# Mutating a minibinder against a DUF2007 domain-containing protein

## The starting design

The target was a DUF2007 domain-containing protein, possibly a single domain of it, and the binder was a helical miniprotein of 72 residues.

Target sequence: MNKHRLLNMSYDLNIKLAYSDIEAHVIFKQFDEGTLGIAFTHFSDYYEKGYGSIHIYDWHELEDAKQSFEAIKEVLAGERLVSDETDSHVSN

Starting binder: QKLSAFELIEILKRYADRLSKKELKEVLEQAAEAIKKSKSKKEWRDFHYLFETYGHLVFSARKEDPINKLLQ

Folding the sequences together gives this model.
């Protein structure tokens, strides 16, 4: 996936975050080696760790990144969790 | 030599912005290993915040070395 697409995803997610009642973070960051990433965190006591997270990196395949992007939007809309309870320690 | 998850989190809270890149990486790696046995939601949330705040300064997120391996 190209970096411009990831930047556009970050822009849209931050807009959705700003109008959401869901307790969450959306962080757009560059790693020391140059990779761009979105770090999404949903805070809820439903999760064993107290949070669930989704990461999207600029090297992810476009279709996988789109699936993660749609999942984040659904969480911010209050429609689902990041994962079910069985996936609280493992998230891709 | 081996510090607890609580101790490593406290070091990060107090000193993360003043550690060298080498020191920060070492403390984050040790904290990531130590947190795996924690049943405390507070410790996990505190570690997660610190890792998301500082981890990108010292870890690679390339396909070969995915940063999320540190949270397995």
């Amino acid at each position: 996936m190209n970096k411009h697409r990831l930047l556009n995803m970050s822009y849209d997610l931050n807009i959705k975050l700003a109008y959401s009642d869901i307790e969450a973070h959306v962080i757009f960051k560059q790693f020391d080696e140059g990779t761009l990433g979105i770090a999404f965190t949903h805070f809820s006591d439903y999760y064993e760790k107290g949070y669930g997270s989704i990461h999207i990196y600029d090297w992810h395949e476009l279709e996988d990144a789109k699936q993660s992007f749609e999942a984040i939007k659904e969480v911010l809309a209050g429609e689902r969790l990041v994962s079910d309870e069985t996936d609280s320690h493992v998230s891709n | 030599q081996k510090l607890s998850a609580f101790e490593l989190i406290e070091i990060l809270k107090r000193y993360a912005d003043r550690l060298s890149k080498k020191e920060l990486k070492e403390v984050l790696e040790q904290a990531a290993e130590a947190i795996k046995k924690s049943k405390s939601k507070k410790e996990w949330r505190d570690f997660h915040y610190l890792f998301e705040t500082y981890g990108h300064l010292v870890f690679s997120a390339r396909k070969e070395d995915p940063i999320n391996k540190l949270l397995q």

All structures and binding effects described here are model predictions, and experiments might show something different.

The binder laid its third helix against the target's strands and neighbouring loops. Binder K41 hydrogen-bonded to the backbone of target D45 and Y47, while binder W44 and R45 leaned on the target's K49 to Y51 stretch. Further along, binder H48 met target T41, binder E52 formed a salt bridge with target K29, and binder H56 rested on target K29 and F31. In the following loop, binder A61 nestled against target F31, T35 and Y57. Helix 2 added a salt bridge from K21 to target D32.

## Mutant 1: A61->S

A61->S ranked lower than the starting design. Serine kept the alanine's packing, and its hydroxyl reached target E33, T35 and W59, but the backbone hydrogen bond to W59 disappeared. Binder R45 also lost its salt bridge with target D45. A hydroxyl must shed water to enter an interface, and the new bonds may not have repaid that cost.

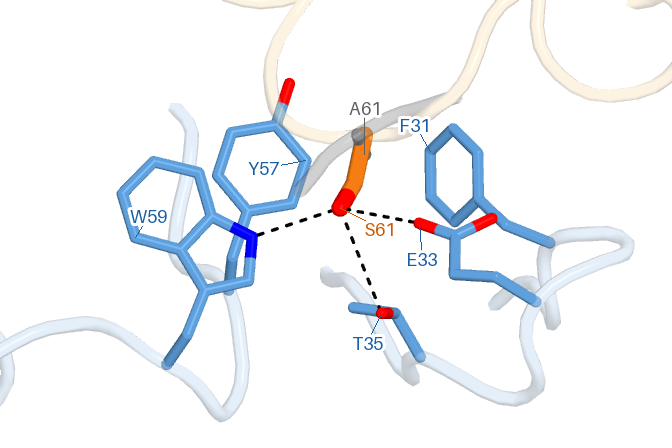
A61->S beside target F31, E33, T35, Y57 and W59, with the old side chain gray, the new one orange and target residues blue. In every panel, a dashed line is a polar contact in that particular model; the description keeps to bonds found in a majority of the models.

## Mutant 2: L57->K

With L57->K, in helix 3, predicted affinity rose. Leucine and lysine both merely grazed target D32, so the contacts do not explain the gain. A positive charge near that aspartate may have helped at a distance, though no salt bridge appeared. This mutant became the current lead, and K57 was carried forward.

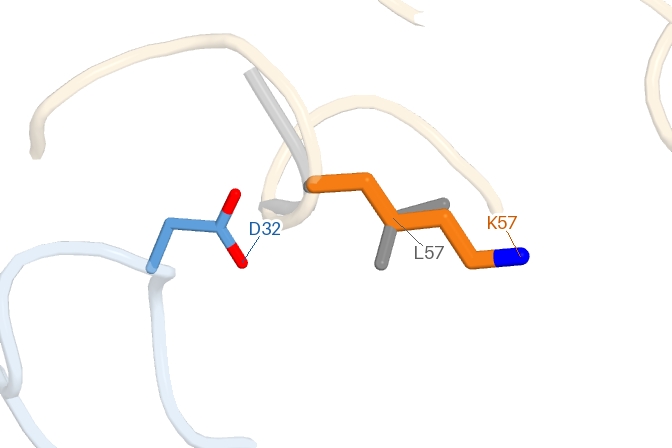
L57->K near target D32.

## Mutant 3: K2->N

K2->N came out behind the current lead in the prediction. Neither residue made a lasting target contact from this N-terminal loop. Elsewhere, binder D65 let go of target H55 and binder S60 left target E33, with no evident link to the mutation.

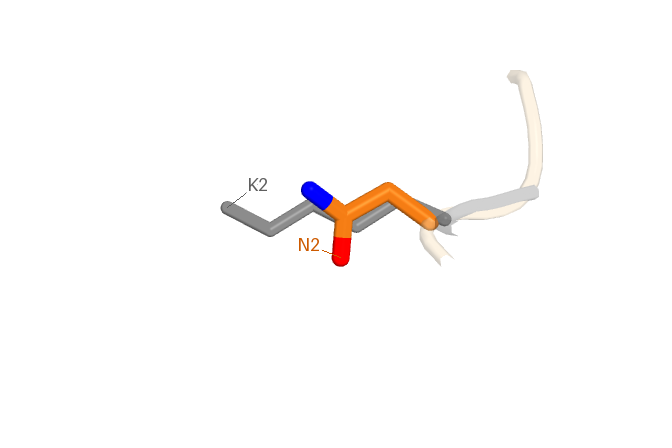
K2->N, with no target residue close enough to draw.

## Mutant 4: N68->I

The modelled interaction got much weaker with N68->I, in helix 4. Asparagine had hydrogen-bonded to the backbone of target S91, which an isoleucine side chain cannot do, and the replacement only brushed target Y57. The binder's last three residues gained backbone bonds to the target, but these apparently did not offset the losses, which included binder D65's hydrogen bonds to target H55 and Y57.

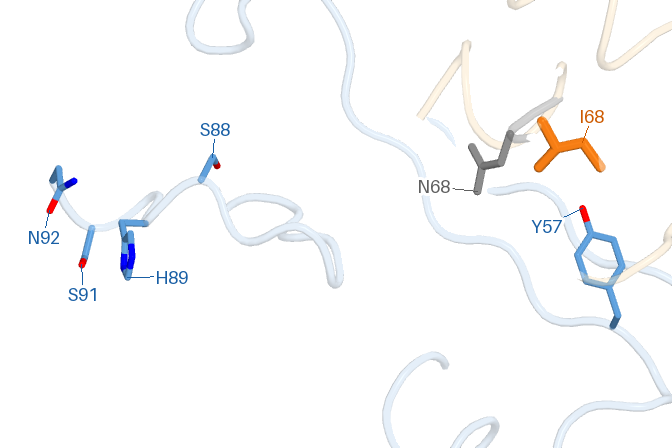
N68->I with target Y57, S91 and N92.

## Mutant 5: K63->E/D65->E

Predicted affinity fell sharply for the loop pair K63->E/D65->E. Binder position 63 reversed its charge and lost a faint contact with target W59. Binder D65 had hydrogen-bonded to target H55 and Y57, whereas the longer glutamate lay against W59. Keeping the charge at 65 did not keep its bonds, although either mutation could have caused the drop.

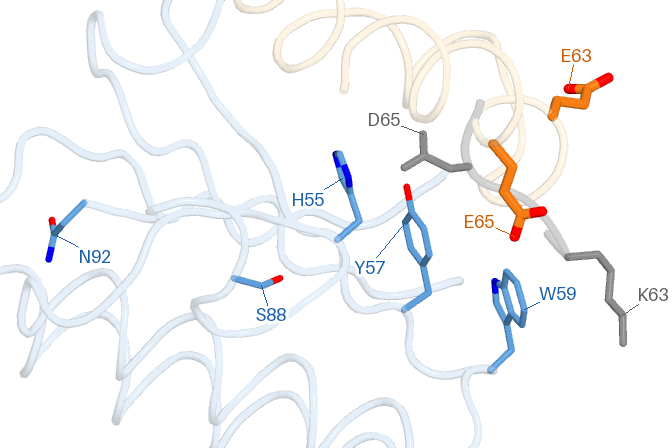
K63->E/D65->E near target H55, Y57 and W59.

## Mutant 6: A61->S

Made this time alongside K57, A61->S ranked far below the current lead. Serine retained the backbone bonds to target E33 and W59 and added a side-chain bond to E33, but no longer sat against T35. Again an extra hydrogen bond brought no benefit, suggesting that this partly aromatic site suited a plain methyl group.

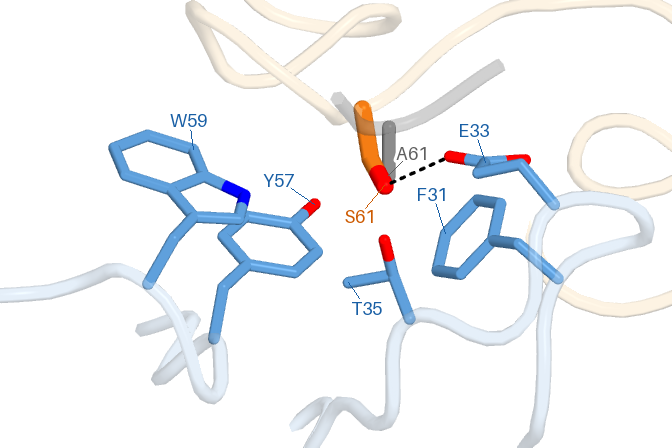
A61->S among target F31, E33, T35, Y57 and W59.

## Mutant 7: F59->Y/L71->K

F59->Y/L71->K was predicted to destabilize the complex. In the binder's loop, either aromatic ring only skimmed the target around F31 and E33. In helix 4, lysine reached target N92, where leucine had no regular partner. These small changes leave the decline unexplained.

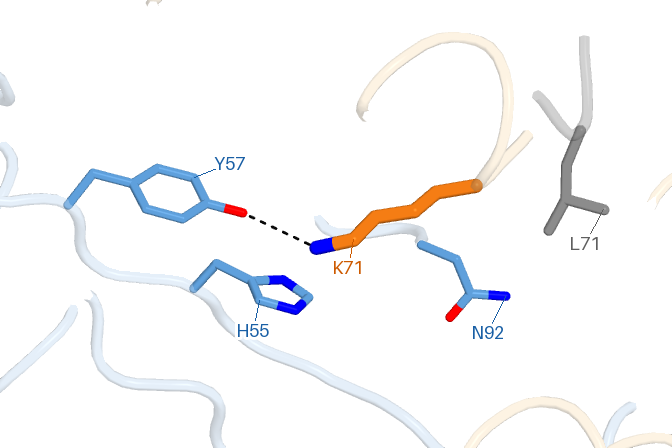
L71->K near target H55, Y57 and N92, with the old binder laid onto the new pose.

## Mutant 8: E52->D

Shortening an acid in helix 3 through E52->D weakened the modelled interaction. Aspartate preserved the salt bridge and backbone bond with target K29 but lost glutamate's hydrogen bond and packing with target H55. Glutamate's extra methylene probably made it easier to serve both partners at once.

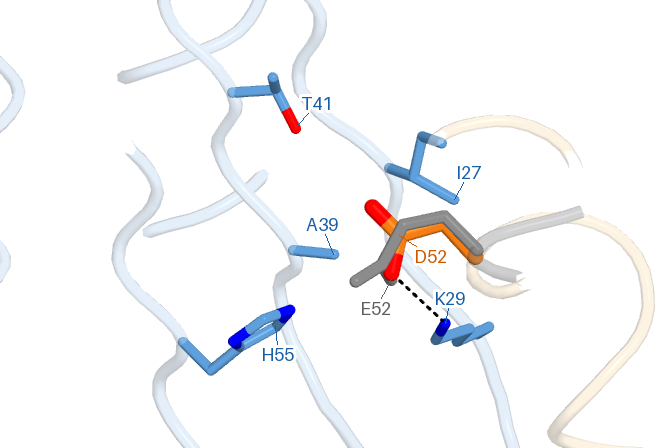
E52->D with target K29, T41 and H55.

## Mutant 9: W44->E/D65->S

W44->E/D65->S came out far behind in the prediction. In the current lead, binder W44 lay against target K49, and binder D65 bonded to target H55 and Y57. The mutant could not be placed reliably, so its contacts are unknown. Removing a broad ring from helix 3, a carboxylate from the loop, or both may have undermined the fit.

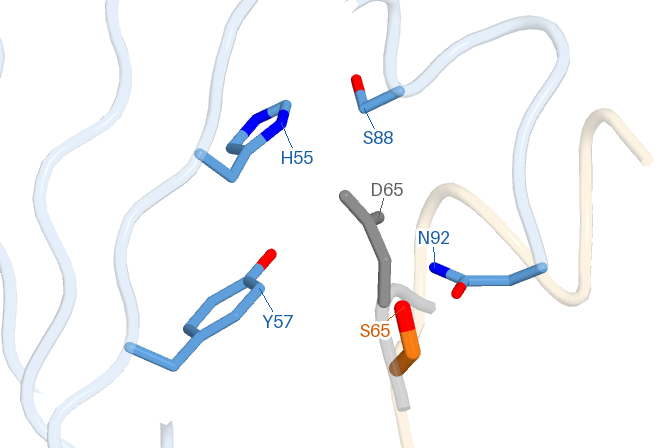
D65->S near target H55 and Y57, with the mutant laid onto the earlier design's pose.

## Mutant 10: R62->P/E64->F

The loop mutations R62->P/E64->F lowered predicted affinity. Proline gave up arginine's hydrogen bond to the backbone of target E33. Phenylalanine settled against target K29 and F31, whereas glutamate had hardly reached W59. Nearby, binder A61 and D65 each lost a hydrogen bond. Proline restricts the backbone and may have distorted the loop, but its effect was not isolated.

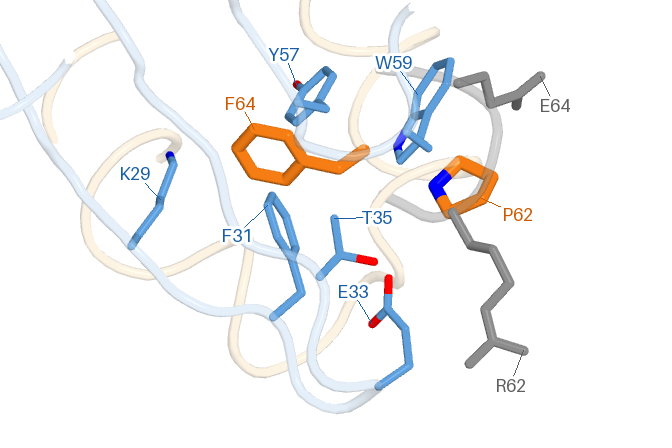
R62->P/E64->F beside target K29, F31, E33 and W59.

## Mutant 11: K41->R

K41->R, in helix 3, was predicted to destabilize the complex substantially. Lysine had bonded to the backbone of target D45 and Y47 while lying along E48, K49 and G50. Arginine gained a salt bridge with D45 and traded the Y47 bond for one to E48, but kept only the K49 packing. Binder D65 also lost its hydrogen bonds. The target loop seemed to fit lysine's compact tip better than a broad guanidinium group.

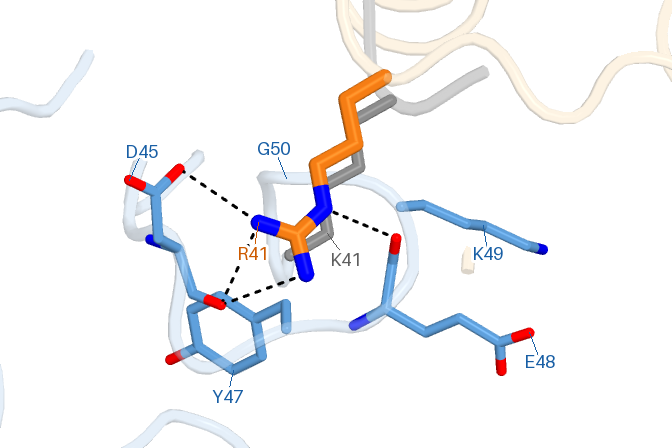
K41->R against target D45 and Y47 to G50.

## Mutant 12: R45->S/Q72->Y

R45->S/Q72->Y ranked lower than the current lead. In helix 3, the short serine could not reproduce arginine's packing against target F43 and G50. At the previously unengaged C-terminus, tyrosine found target F31 and H55 and made a backbone bond with N92. Binder D65 meanwhile lost its bonds to target H55 and Y57, so the new contacts may have come at the expense of old ones.

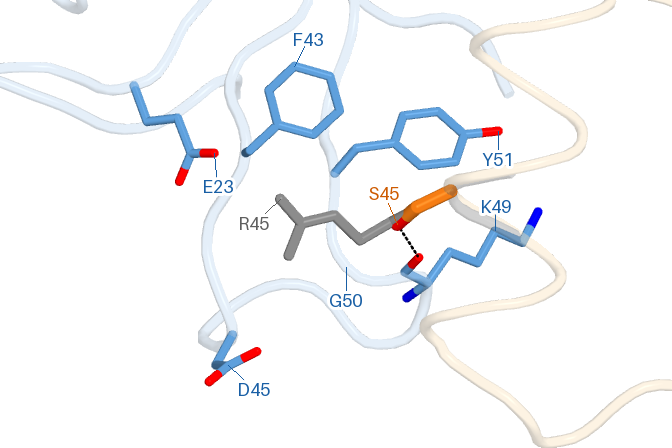
R45->S near target F43, D45 and G50.

## Mutant 13: K41->N/D65->N

The modelled interaction became far weaker with K41->N/D65->N. No dependable binding arrangement emerged. Asparagine lacks the length and charge that binder K41 brought to the target's D45 to G50 loop, and at binder position 65 it neutralized the partner of target H55 and Y57. Either change could have mattered.

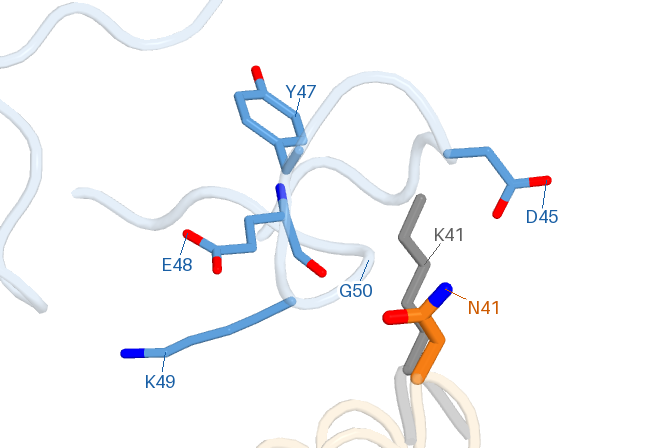
K41->N near target D45, Y47 and K49, with the mutant laid onto the earlier design's pose.

## Mutant 14: E29->I/K63->E

E29->I/K63->E brought a large fall in predicted affinity. Binder position 29, in helix 2, had no stable target contact before or after, and position 63 lost its light touch on target W59. As in mutant 5, hydrogen bonds from binder K41 to target Y47 and from binder H56 to target D32 vanished. The repetition casts suspicion on K63->E, which added negative charge to an already acidic stretch, but it was never tested alone.

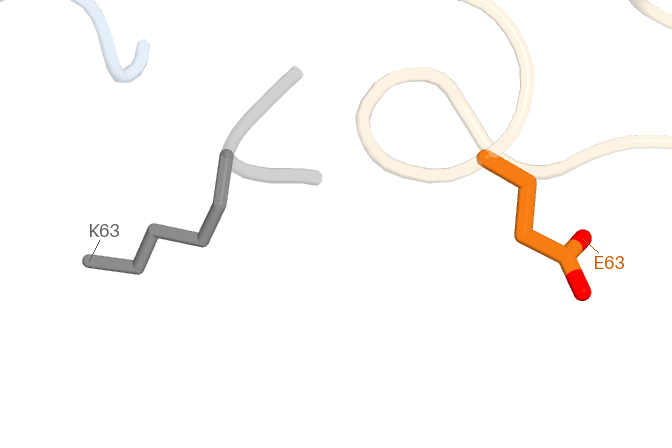
K63->E, with the old binder laid onto the new pose and no target residue near enough to draw.

## Mutant 15: E52->D/F59->Y

Together, E52->D/F59->Y ranked much lower than the current lead. Here aspartate kept the hydrogen bond to target H55 as well as its links to K29, while tyrosine stayed marginal beside target F31. Both D52 mutants lacked packing against H55, making that a more consistent explanation than the hydrogen bond. The contacts do not account for the size of this drop.

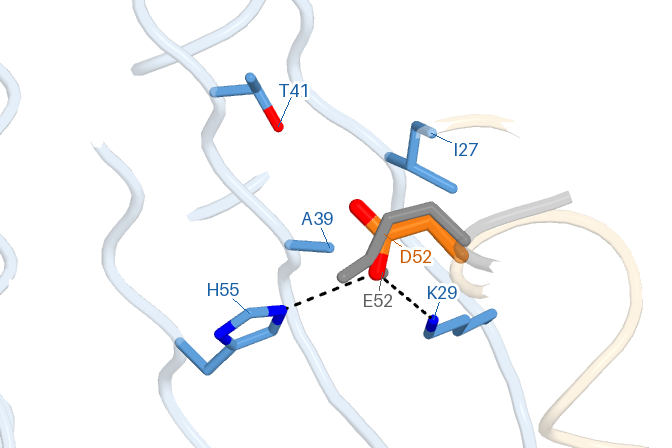
E52->D beside target K29, T41 and H55.

## Mutant 16: E52->D/A61->T

E52->D/A61->T finished far behind in the prediction. Its placement was too uncertain for contacts to be read. The pair shortened the acid facing target K29 and H55 and put a branched, polar residue where alanine had fitted against target F31, T35 and Y57. Crowding there is plausible, but cannot be separated from the effect of D52.

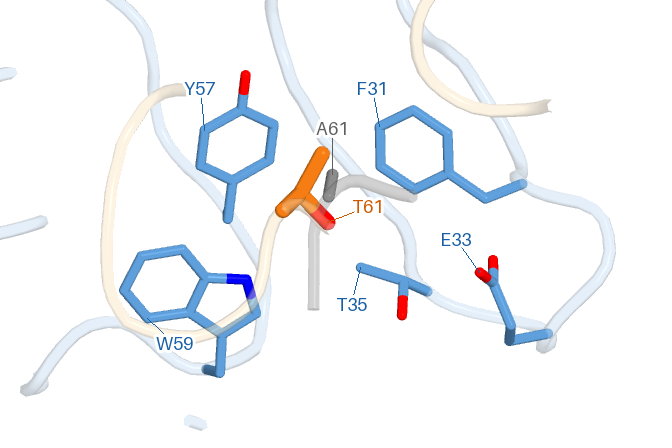
A61->T with target F31, T35 and Y57.

## Mutant 17: S4->T/Q72->L

S4->T/Q72->L was predicted to stabilize the complex. Binder position 4 stayed out of the interface. Unlike glutamine, the terminal leucine lay against target H55 and made a backbone hydrogen bond to S53. Its nonpolar side chain may have helped seat the tail on the strands, though the mutations were made together.

The binder also shifted: S60 and A61 gained bonds to target D32, and binder R62 met target W59. Binder K21 lost its salt bridge, and binder K41 and H48 lost their hydrogen bonds to target Y47 and T41, respectively. This became the current lead, carrying T4, K57 and L72.

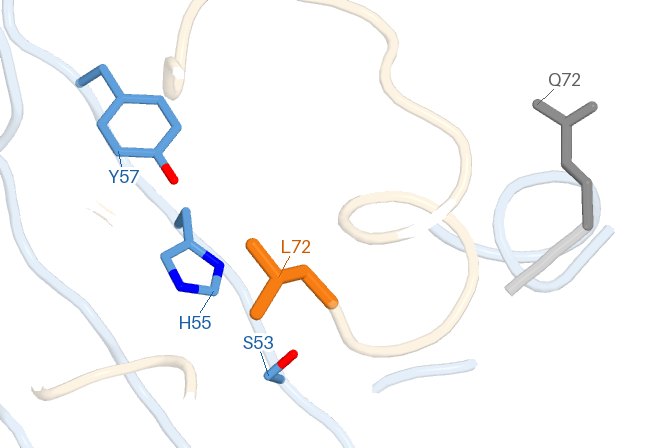
Q72->L near target S53, H55 and Y57, with the old binder laid onto the new pose.

## Mutant 18: A61->S/L72->Q

Predicted affinity fell steeply with A61->S/L72->Q. Restoring glutamine removed the terminal contacts with target S53 and H55. Serine exchanged alanine's backbone bond to target D32 for bonds to E33, T35 and W59, and the binder shifted again. The result fits a preference for nonpolar residues at both positions without showing which mattered more.

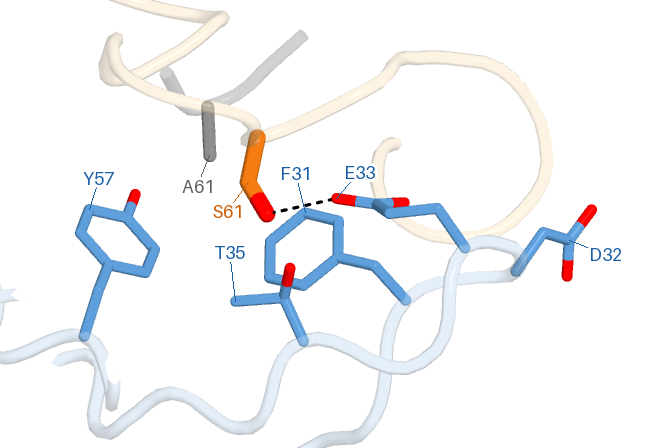
A61->S among target F31, D32, E33, T35 and Y57.

## Mutant 19: W44->H/A61->S

With W44->H/A61->S, the modelled interaction got weaker. Histidine still rested on target K49, though with a smaller ring. Serine again bonded to target E33, T35 and W59, while the binder moved and lost the bonds from positions 60 and 61 to target D32. Serine's earlier showing makes it a suspect, but histidine may have contributed.

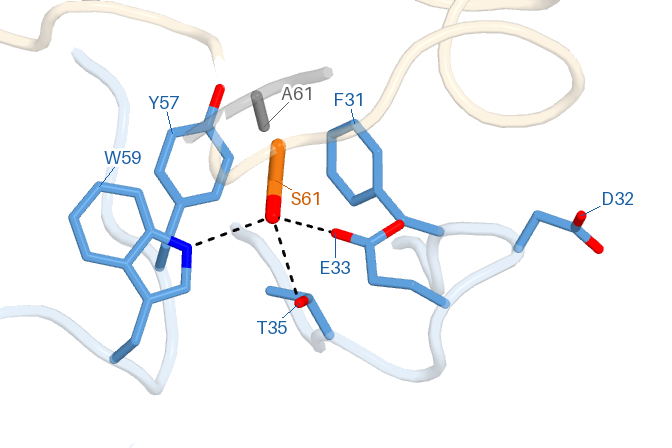
A61->S beside target D32, E33, T35 and W59.

## The final design

The best design was mutant 17, which combined S4->T/L57->K/Q72->L. It ranked far higher than the start, and its interface was predicted with confidence.

Final binder: QKLTAFELIEILKRYADRLSKKELKEVLEQAAEAIKKSKSKKEWRDFHYLFETYGHKVFSARKEDPINKLLL

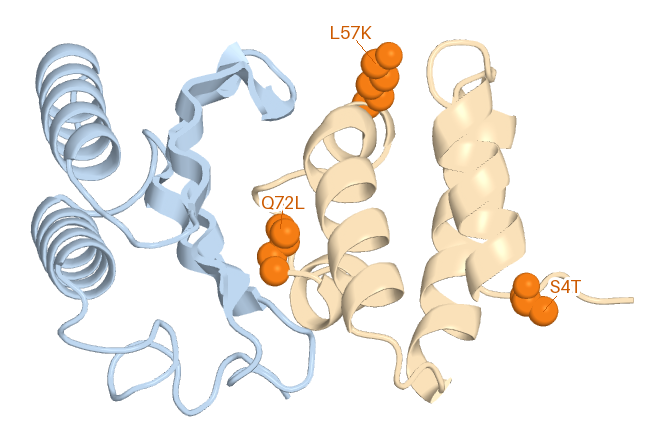
The whole final complex, with the target pale blue, the binder pale orange and side chains that differ from the start as orange spheres.

## What this target wants from a binder

The predictions favor an interface carried by helix 3, the following loop and the C-terminal tail. On the helix, they prefer lysine at 41 against the target's D45 to G50 loop, and glutamate at 52 spanning target K29 and H55. Large side chains at binder W44 and R45 appear useful, though these were changed only in pairs. Binder H48 and H56 supply further packing but were never varied.

Beyond the helix's main contacts, the predictions favor lysine over leucine at 57, a small nonpolar alanine at 61, and asparagine over isoleucine at 68. Paired mutations also support keeping D65 and placing leucine at 72 against target H55, with the backbone of binder residues 70 to 72 bonding to target K49, Y51 and S53.

The predictions argue against a hydroxyl at 61, against swapping K41 or E52 for their like-charged relatives and, less certainly, against glutamate at 63. On this surface, a side chain's length and shape seemed to matter even when its charge was preserved, and an added hydrogen bond was no guarantee of higher predicted affinity.